The target is a bacterial BrnT family toxin: MGLEKAFQCEITISLGVKEKLLKKHNIEVWEIEEAIYDDPYAFSIAHRDCYFIYGKAFSGRYLLILVRVLSPEETSKLGFKPGTNVIKIITARDMNKKQRKIYNKRRGIN

The starting antibody Fv, with its heavy chain (HC) and light chain (LC) each numbered sequentially, is: VH: QITLKESGPTLVKPTQTLTLTCTVSGFSLTSARVHWIRQPPGKALEWLGVITQSSHARYNAAFMSRLTITKDNSKNQVVLTMNNMDPVDTATYYCARRVPPFKTPDYWGQGTLVTVSS VL: DIQMTQSPSSLSASVGDRVTITCKASQDINYFLAWYQQKPGKAPKLLIYDASTRFTGVPDRFSGSGYGTDFTFTISSLQPEDIATYFCQQYFDTQLTFGQGTKLEIK

Co-folded model of the target and the binder:
């Protein structure tokens, strides 16, 4: 699946993952939404059957988000309309120094 | 058919609190963001805020101390509350939706004029 | 805040004319610019997004171009039903800001 498809998807996140992200990383779902949908410079890199999304929340927080694109069968089981592209949030965390350099280099910031 | 409709009072006195309801149809609030935007007579549109799919609200910094946006997904309603109204807040108030993959609102309500005067 | 300066503020043209409206951003907004049409008493309608992409169902006579700070909206051949106010909007950041609008009238 191409690099651009993840940004054209609806997001799903299990309650358990949502609670873990808040407790361990102090990451709210709305920060993930901002990084994926509202960051004009967000990009993705394939990693096995998943994608890493590099994105910034409006607060300036640098997020690395691991997602998996759901199959049509999985999306139907979750009650989405047929033909809906859905990504499942597997985990998220703050970018480390190396990851921030990669992100900044792509948008032309040193 | 996608529709949004603003409802609430059309006349408010200075210092009172305005409450507007945006009722939506043809889409789910769990899959969309809803923006509140206003237009004072003869002036440019002003963004007030947005509530996300996960019910997180963000506000224009100029209005943040006076605004609250909430929603009830089961009732298809988004509610704007704006405290301490002033005559300069007289405007037509719109709600507008945004759904992926778009990064800007695509469908708007027809708007409701709110007049603030003694 | 990112300021959007739109010109002209009003425009009068004949059916069949080519109409051009410009919008300038106070900082680089990449291509994150939309154009809307609004008729009196009606909801704004999205015409163009991402500077140059027509929204679904929008006639081919409407087009947009630009990148960075300078953007142009064009109606290639004005029709009677195109009487409206047109405005640009940036969505580069969360705080959406709008041009003041261009009122388009038929001569």
């Amino acid at each position: 699946m191409g690099l651009e498809k993840a940004f054209q998807c609806e997001i799903t996140i299990s309650l358990g993952v949502k609670e873990k992200l808040l407790k361990k990383h102090n990451i709210e779902v709305w920060e993930i939404e901002e990084a994926i949908y509202d960051d004009p410079y967000a990009f993705s890199i394939a990693h096995r059957d998943c994608y890493f999304i590099y994105g910034k929340a409006f607060s300036g927080r640098y997020l690395l988000i691991l997602v998996r694109v759901l199959s049509p069968e999985e999306t139907s089981k979750l009650g989405f309309k047929p033909g809906t592209n859905v990504i499942k949030i597997i985990t998220a965390r703050d970018m480390n120094k190396k990851q921030r350099k990669i992100y900044n280099k792509r948008r032309g910031i040193n | 058919q996608i529709t949004l409709k603003e409802s609430g009072p059309t006349l408010v006195k200075p210092t009172q609190t305005l409450t507007l309801t945006c009722t939506v149809s043809g889409f789910s609030l769990t899959s969309a963001r809803v923006h509140w935007i206003r237009q004072p007579p003869g002036k440019a549109l002003e963004w007030l805020g947005v509530i996300t799919q996960s019910s997180h609200a963000r506000y224009n910094a100029a209005f943040m101390s006076r605004l609250t946006i909430t929603k009830d997904n089961s009732k298809n309603q988004v509610v704007l509350t704006m405290n301490n109204m002033d005559p300069v807040d007289t405007a037509t108030y719109y709600c507008a939706r945004r759904v992926p993959p778009f990064k800007t609102p695509d469908y708007w309500g027809q708007g409701t004029l709110v007049t603030v005067s003694s | 805040d990112i300021q959007m300066t739109q010109s002209p503020s009003s425009l009068s043209a004949s059916v069949g004319d080519r109409v051009t409206i410009t919008c300038k951003a106070s900082q680089d907004i990449n291509y994150f610019l939309a154009w809307y049409q609004q008729k009196p008493g009606k909801a704004p309608k999205l015409l163009i997004y991402d500077a140059s992409t027509r929204f679904t169902g929008v006639p081919d006579r409407f087009s947009g171009s630009g990148y960075g700070t300078d953007f142009t909206f064009t109606i290639s051949s004005l029709q009677p039903e195109d009487i409206a106010t047109y405005f640009c909007q940036q969505y580069f950041d969360t705080q959406l800001t709008f041009g003041q609008g261009t009122k388009l009238e038929i001569k």

Every structure and binding effect described here is computed rather than measured.

Round 1 makes LC T94L in CDR-L3. Benchmarked against the parent, meaning the best design so far, the variant ranks about equally for predicted binding. Threonine and leucine both rest against target Phe58, so a larger, more hydrophobic side chain brings no evident gain. The starting design remains the parent.

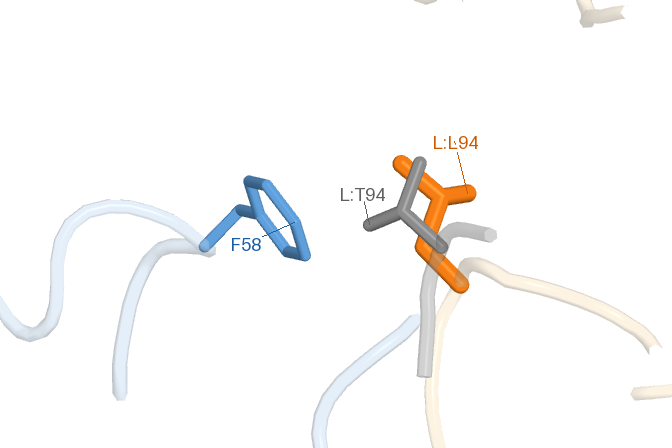
LC T94L beside target Phe58, with the old side chain in gray, the new one in orange and the target in blue. The close-ups each come from a single predicted structure, whose polar contacts are dashed; the description keeps to bonds found in a majority of the models.

Round 2 makes HC S54T in CDR-H2, and predicted binding holds. HC Ser54 lies against target Val29 and hydrogen-bonds to target Glu33 through both backbone and side chain. Threonine keeps a hydroxyl and one of those bonds, but gives up the other and the packing. Elsewhere, HC Pro101 meets target Tyr37, which may compensate. The substitution is not kept.

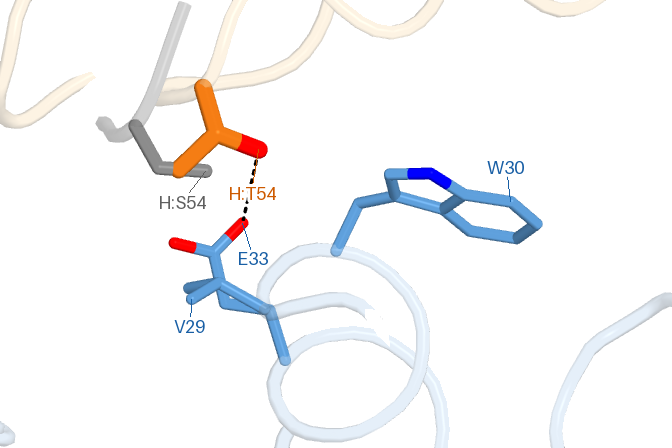
HC S54T with target Val29, Trp30 and Glu33.

Round 3 pairs HC S54D with HC H56Y, both in CDR-H2, and the set is predicted to underperform the parent. In the parent, these positions engage a target helix, the serine at Val29 and Glu33 and the histidine at Trp30. The variant cannot be placed reliably, so its contacts are unknown. Repulsion between the new aspartate and target Glu33 is plausible, but this round cannot separate the two substitutions.

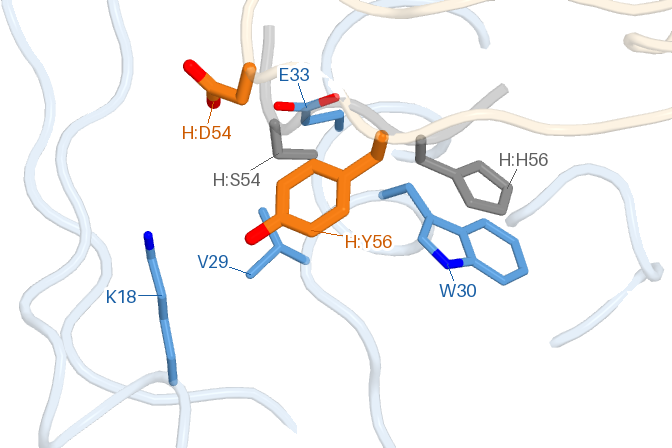
HC S54D and H56Y with target Lys18, Val29, Trp30 and Glu33.

Round 4 combines HC R98H and HC K103L in CDR-H3. When they are modeled, the complex is destabilized. HC Arg98 forms a salt bridge with target Asp38 and a hydrogen bond to the backbone of target Tyr37, whereas HC Lys103 only grazes target Tyr37 and Asp39. The variant's geometry is uncertain. Histidine, shorter and mostly neutral, would probably struggle to replace arginine, though the leucine may also contribute.

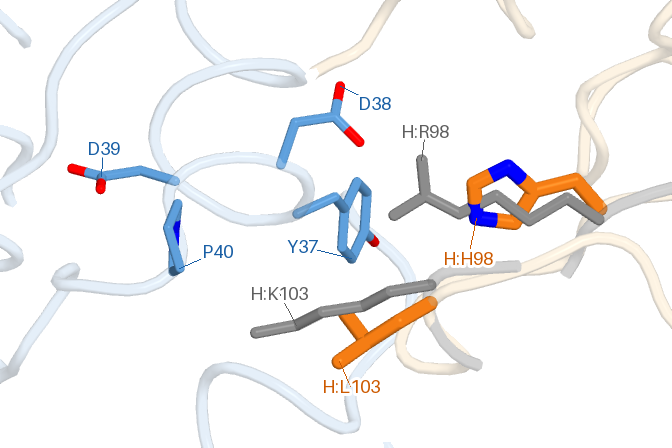
HC R98H and K103L laid onto the parent's pose, with target Tyr37, Asp38, Asp39 and Pro40.

Round 5 makes HC S54D alone, and the expected effect is weaker binding. No dependable structure shows what replaces the serine's contacts with target Val29 and Glu33. Since threonine is tolerated, the likely problem is exchanging a hydrogen-bond donor for a negative charge beside a glutamate. This substitution could by itself account for the loss in round 3.

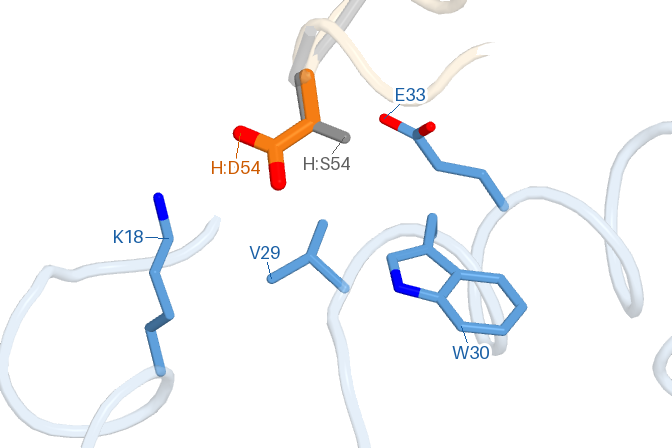
HC S54D with target Lys18, Val29, Trp30 and Glu33.

Round 6 makes HC K103M, which ranks about level with the parent for predicted binding. The lysine skims target Tyr37 and Asp39, while methionine settles against target Pro40, and HC Arg98 gains packing with target Tyr37. The added contacts bring no clear benefit, and the parent stays. The lysine's charge appears dispensable, which points toward R98H as the cause in round 4 without proving it.

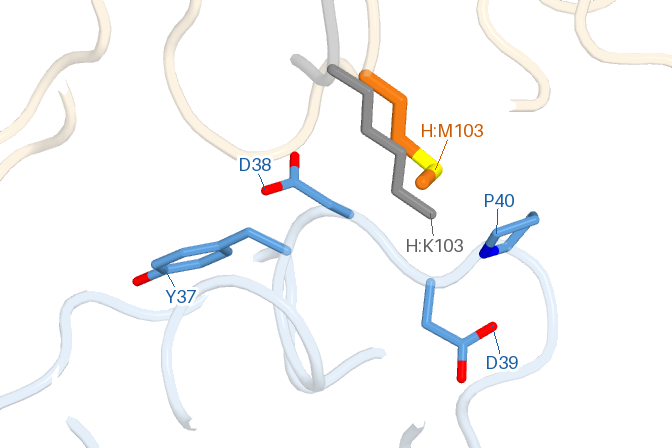
HC K103M with target Tyr37, Asp38, Asp39 and Pro40.

Round 7 combines HC T52S in CDR-H2 with LC T94I, and predicted binding improves. Serine retains the threonine's hydrogen bond to target Glu33, and isoleucine retains the contact with target Phe58. Dropping a methyl group may let the HC hydroxyl sit more comfortably, but the unchanged contacts neither explain the gain nor assign it. Both substitutions carry forward into the new parent.

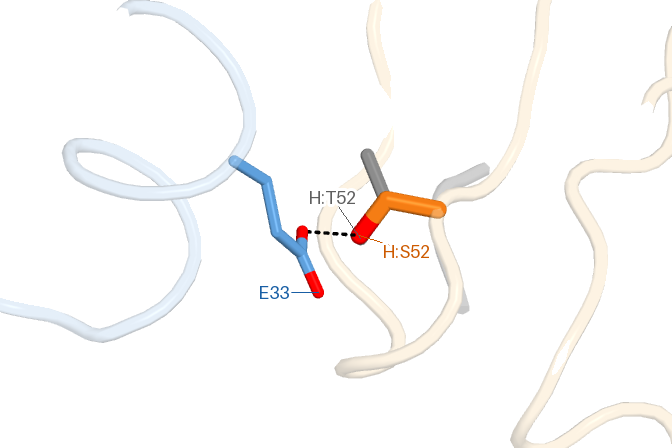
HC T52S with target Glu33.

Round 8 makes HC R33N in CDR-H1 and HC Q53F in CDR-H2, a set computed to fall short of the parent. HC Arg33 normally pairs with target Asp38, and HC Gln53 only brushes target Glu33 and Tyr37. The variant yields no trustworthy arrangement. Asparagine cannot form the salt bridge, and phenylalanine brings nonpolar bulk near an acid, so either could be costly.

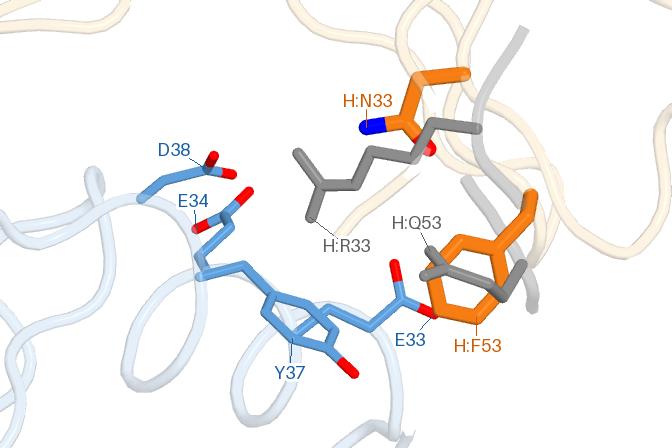
HC R33N and Q53F with target Glu33, Glu34, Tyr37 and Asp38.

Round 9 joins HC S52G to HC S54D, and the modeled complex is less stable. Both parent serines hydrogen-bond to target Glu33, so the pair removes two hydroxyls from around that carboxylate and adds a like charge. The new contacts cannot be established. Because S54D is already unfavorable alone, the result says little about the glycine.

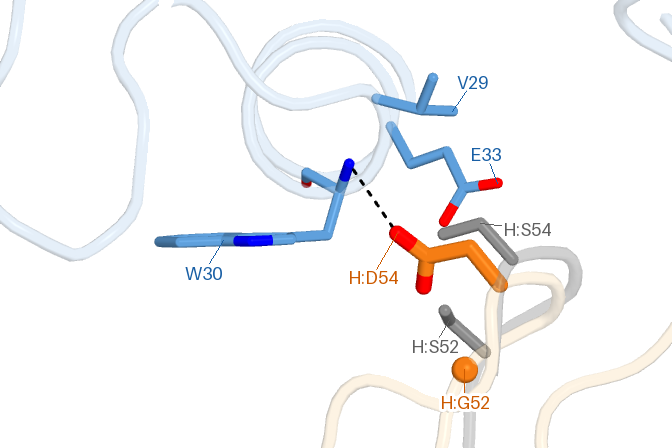
HC S52G and S54D with target Val29, Trp30 and Glu33.

Round 10 makes HC G26N in CDR-H1 and LC I94V, and binding is expected to be neither stronger nor weaker. The glycine has no persistent target contact in this parent, and asparagine only just reaches target Lys81. Valine sits against target Phe58 as isoleucine does, suggesting that LC position 94 is not fussy about size. Neither is retained.

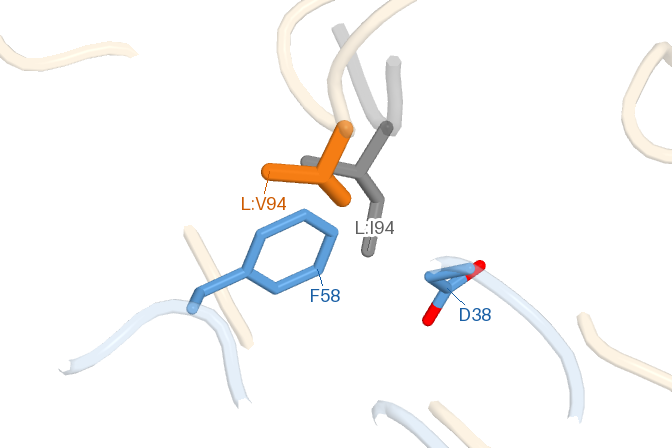
LC I94V with target Asp38 and Phe58.

Round 11 makes HC G26Q and HC H56I. Compared with the parent, the variant ranks far lower for predicted binding. Of the two original residues, only the histidine has a steady partner, target Trp30, and the variant's placement is unresolved. A branched aliphatic side chain may fit the flat indole less well than a ring does. Glutamine could also strain a backbone suited to glycine, so the blame remains open.

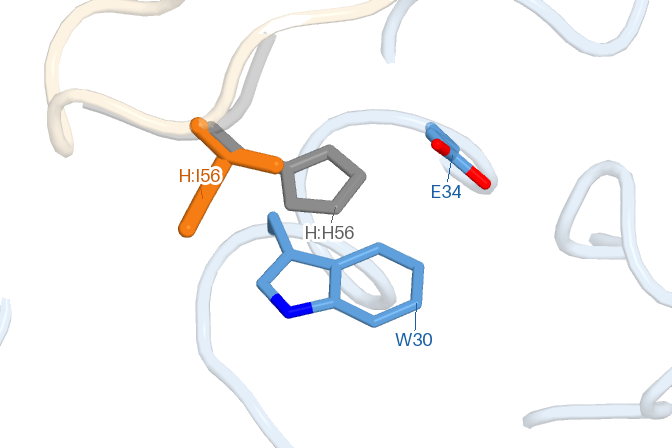
HC H56I laid onto the parent's pose, with target Trp30 and Glu34.

Round 12 makes HC P101V in CDR-H3, and predicted binding improves greatly. Proline leans against Gln8 in a target helix, whereas valine forms a backbone hydrogen bond to it. Proline has no amide hydrogen, and its ring restricts the backbone, so replacing it may let the loop adopt a better-fitting shape. The gain belongs to this single substitution, which enters the parent.

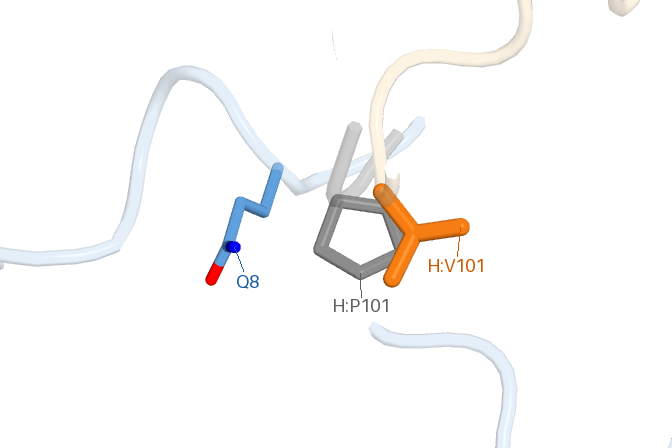
HC P101V with target Gln8.

Round 13 pairs HC Q53H with LC F32W in CDR-L1, and the set is predicted to trail the parent. Histidine packs against target Tyr37, where glutamine has only marginal contact with that residue and target Glu33. Tryptophan covers target Pro40, as phenylalanine does. These contacts do not explain the decline, but they show that adding ring surface does not guarantee a better fit.

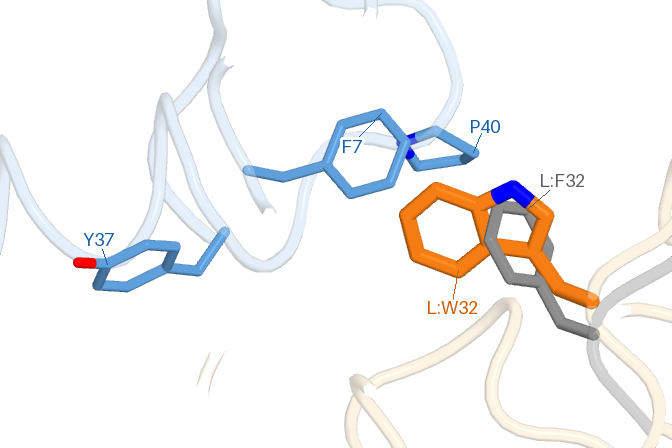
LC F32W with target Phe7, Tyr37 and Pro40.

Round 14 makes HC H56Y and HC A57P in CDR-H2. When the pair is modeled, the stability of the complex is essentially unaffected. Tyrosine takes over the histidine's packing against target Trp30, and neither alanine nor proline engages the target consistently. This fits a preference for a ring at HC position 56 and further implicates the aspartate in round 3. The parent is unchanged.

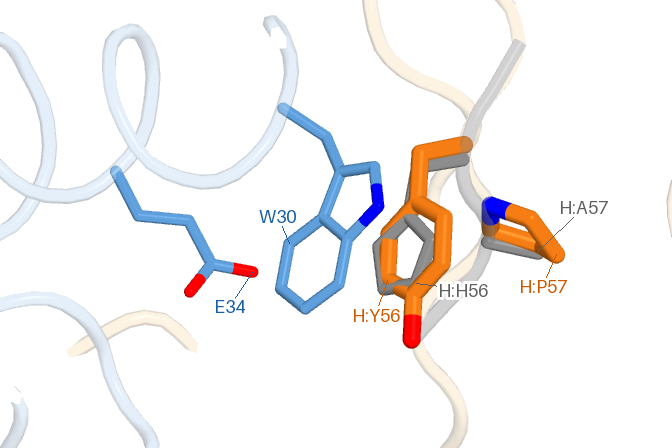
HC H56Y and A57P with target Trp30 and Glu34.

Round 15 makes HC R33I, and the expected effect is much weaker binding. The salt bridge to target Asp38 disappears, and isoleucine finds no lasting partner. The losses extend across all three heavy-chain loops: HC Ser31 loses its hydrogen bond to target Glu10, HC Ser54 its packing with target Val29, and HC Pro100 its packing with target Gln8. The arginine therefore appears to be an anchor that holds other contacts in register.

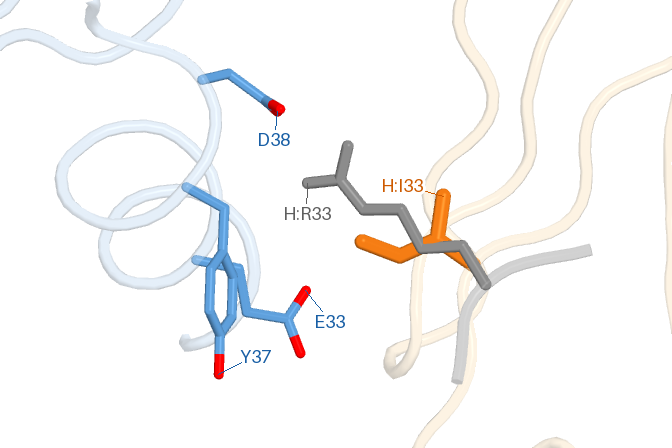
HC R33I with target Glu33, Tyr37 and Asp38.

Round 16 combines HC G26Q with HC Q53V, and the variant ranks below the parent for predicted binding. In the current parent, HC Gly26 makes a backbone hydrogen bond to Lys81 in a target loop, which dwindles to a glancing contact with glutamine. At HC position 53, valine keeps the faint contact with target Glu33 but not that with target Tyr37. The lost hydrogen bond is a plausible cause, although neither substitution is tested alone.

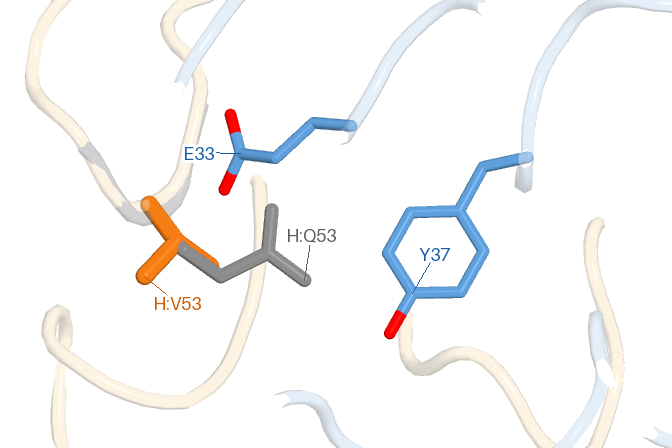
HC Q53V with target Glu33 and Tyr37.

Round 17 makes HC S31R in CDR-H1 and LC F92A in CDR-L3, a set predicted to underperform the parent by a wide margin. The serine hydrogen-bonds to Glu10 on a target strand, while arginine merely lies against it, forming no salt bridge despite the opposite charge. Alanine scarcely reaches target Pro40 and Tyr41, the loop residues that phenylalanine covers. LC Ile94 gains packing with target Asp38, apparently too little to offset the lost hydrogen bond, the lost aromatic surface or both.

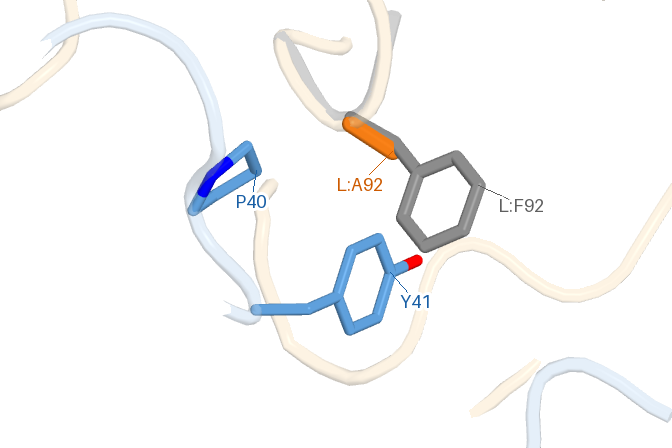
LC F92A with target Pro40 and Tyr41, the parent laid onto the variant's pose.

Round 18 makes LC Y31E in CDR-L1 and LC I94G, and the modeled complex is stabilized. Neither tyrosine nor glutamate holds a contact with the target. Glycine gives up the isoleucine's packing against target Phe58 and only skirts target Asp38. The contacts do not account for the improvement, though a more flexible CDR-L3 is one possibility. Both substitutions are kept, with neither credited separately.

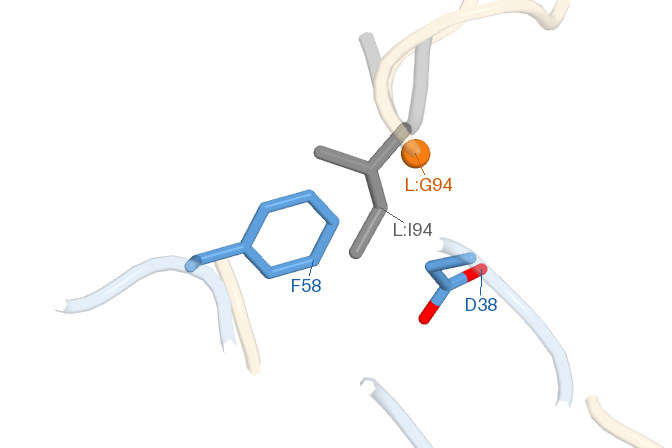
LC I94G with target Asp38 and Phe58.

The best design overall differs from the start by HC T52S, HC P101V, LC Y31E and LC T94G: VH: QITLKESGPTLVKPTQTLTLTCTVSGFSLTSARVHWIRQPPGKALEWLGVISQSSHARYNAAFMSRLTITKDNSKNQVVLTMNNMDPVDTATYYCARRVPVFKTPDYWGQGTLVTVSS VL: DIQMTQSPSSLSASVGDRVTITCKASQDINEFLAWYQQKPGKAPKLLIYDASTRFTGVPDRFSGSGYGTDFTFTISSLQPEDIATYFCQQYFDGQLTFGQGTKLEIK

It ranks far above the start for predicted binding, and its interface is modeled with confidence. HC Pro100 now lies against target Gln8 and Cys9 as well as Tyr37. HC Arg58 still meets target Phe58, but its initial salt bridge to target Glu34 is no longer seen. Nor is the hydrogen bond from HC Val101, so the value of P101V may lie more in loop shape than in that one bond.

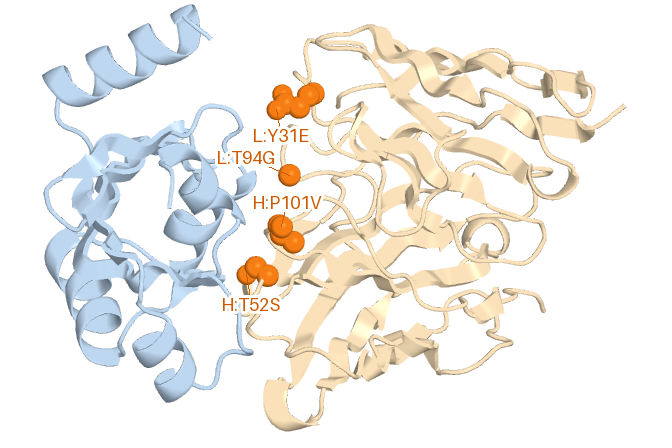
The whole final complex, with the target in pale blue, the binder in pale orange and side chains that differ from the start as orange spheres.

Against this target, the predictions favor a binder that meets the acidic residues with well-placed positive charges and small hydrogen-bond donors. Target Asp38 takes salt bridges from HC Arg33 and HC Arg98, with the evidence clearest for the former. Target Glu33 suits small hydroxyl side chains at HC positions 52 and 54, and target Glu10 pairs with HC Ser31. Around these polar contacts, the favored designs keep rings: histidine or tyrosine at HC position 56 against target Trp30, HC Pro100 against target Tyr37, LC Phe32 against target Pro40, and LC Phe92 against target Pro40 and Tyr41. Valine is strongly preferred to proline at HC position 101, and HC Gly26 is worth retaining near target Lys81. LC position 94 accepts varied residues and need not touch target Phe58.

The predictions argue most directly against an acid at HC position 54 and against losing HC Arg33. Paired substitutions also counsel caution about replacing HC Arg98 or HC Gln53, enlarging HC Ser31 or LC Phe32, and removing the ring from HC His56 or LC Phe92.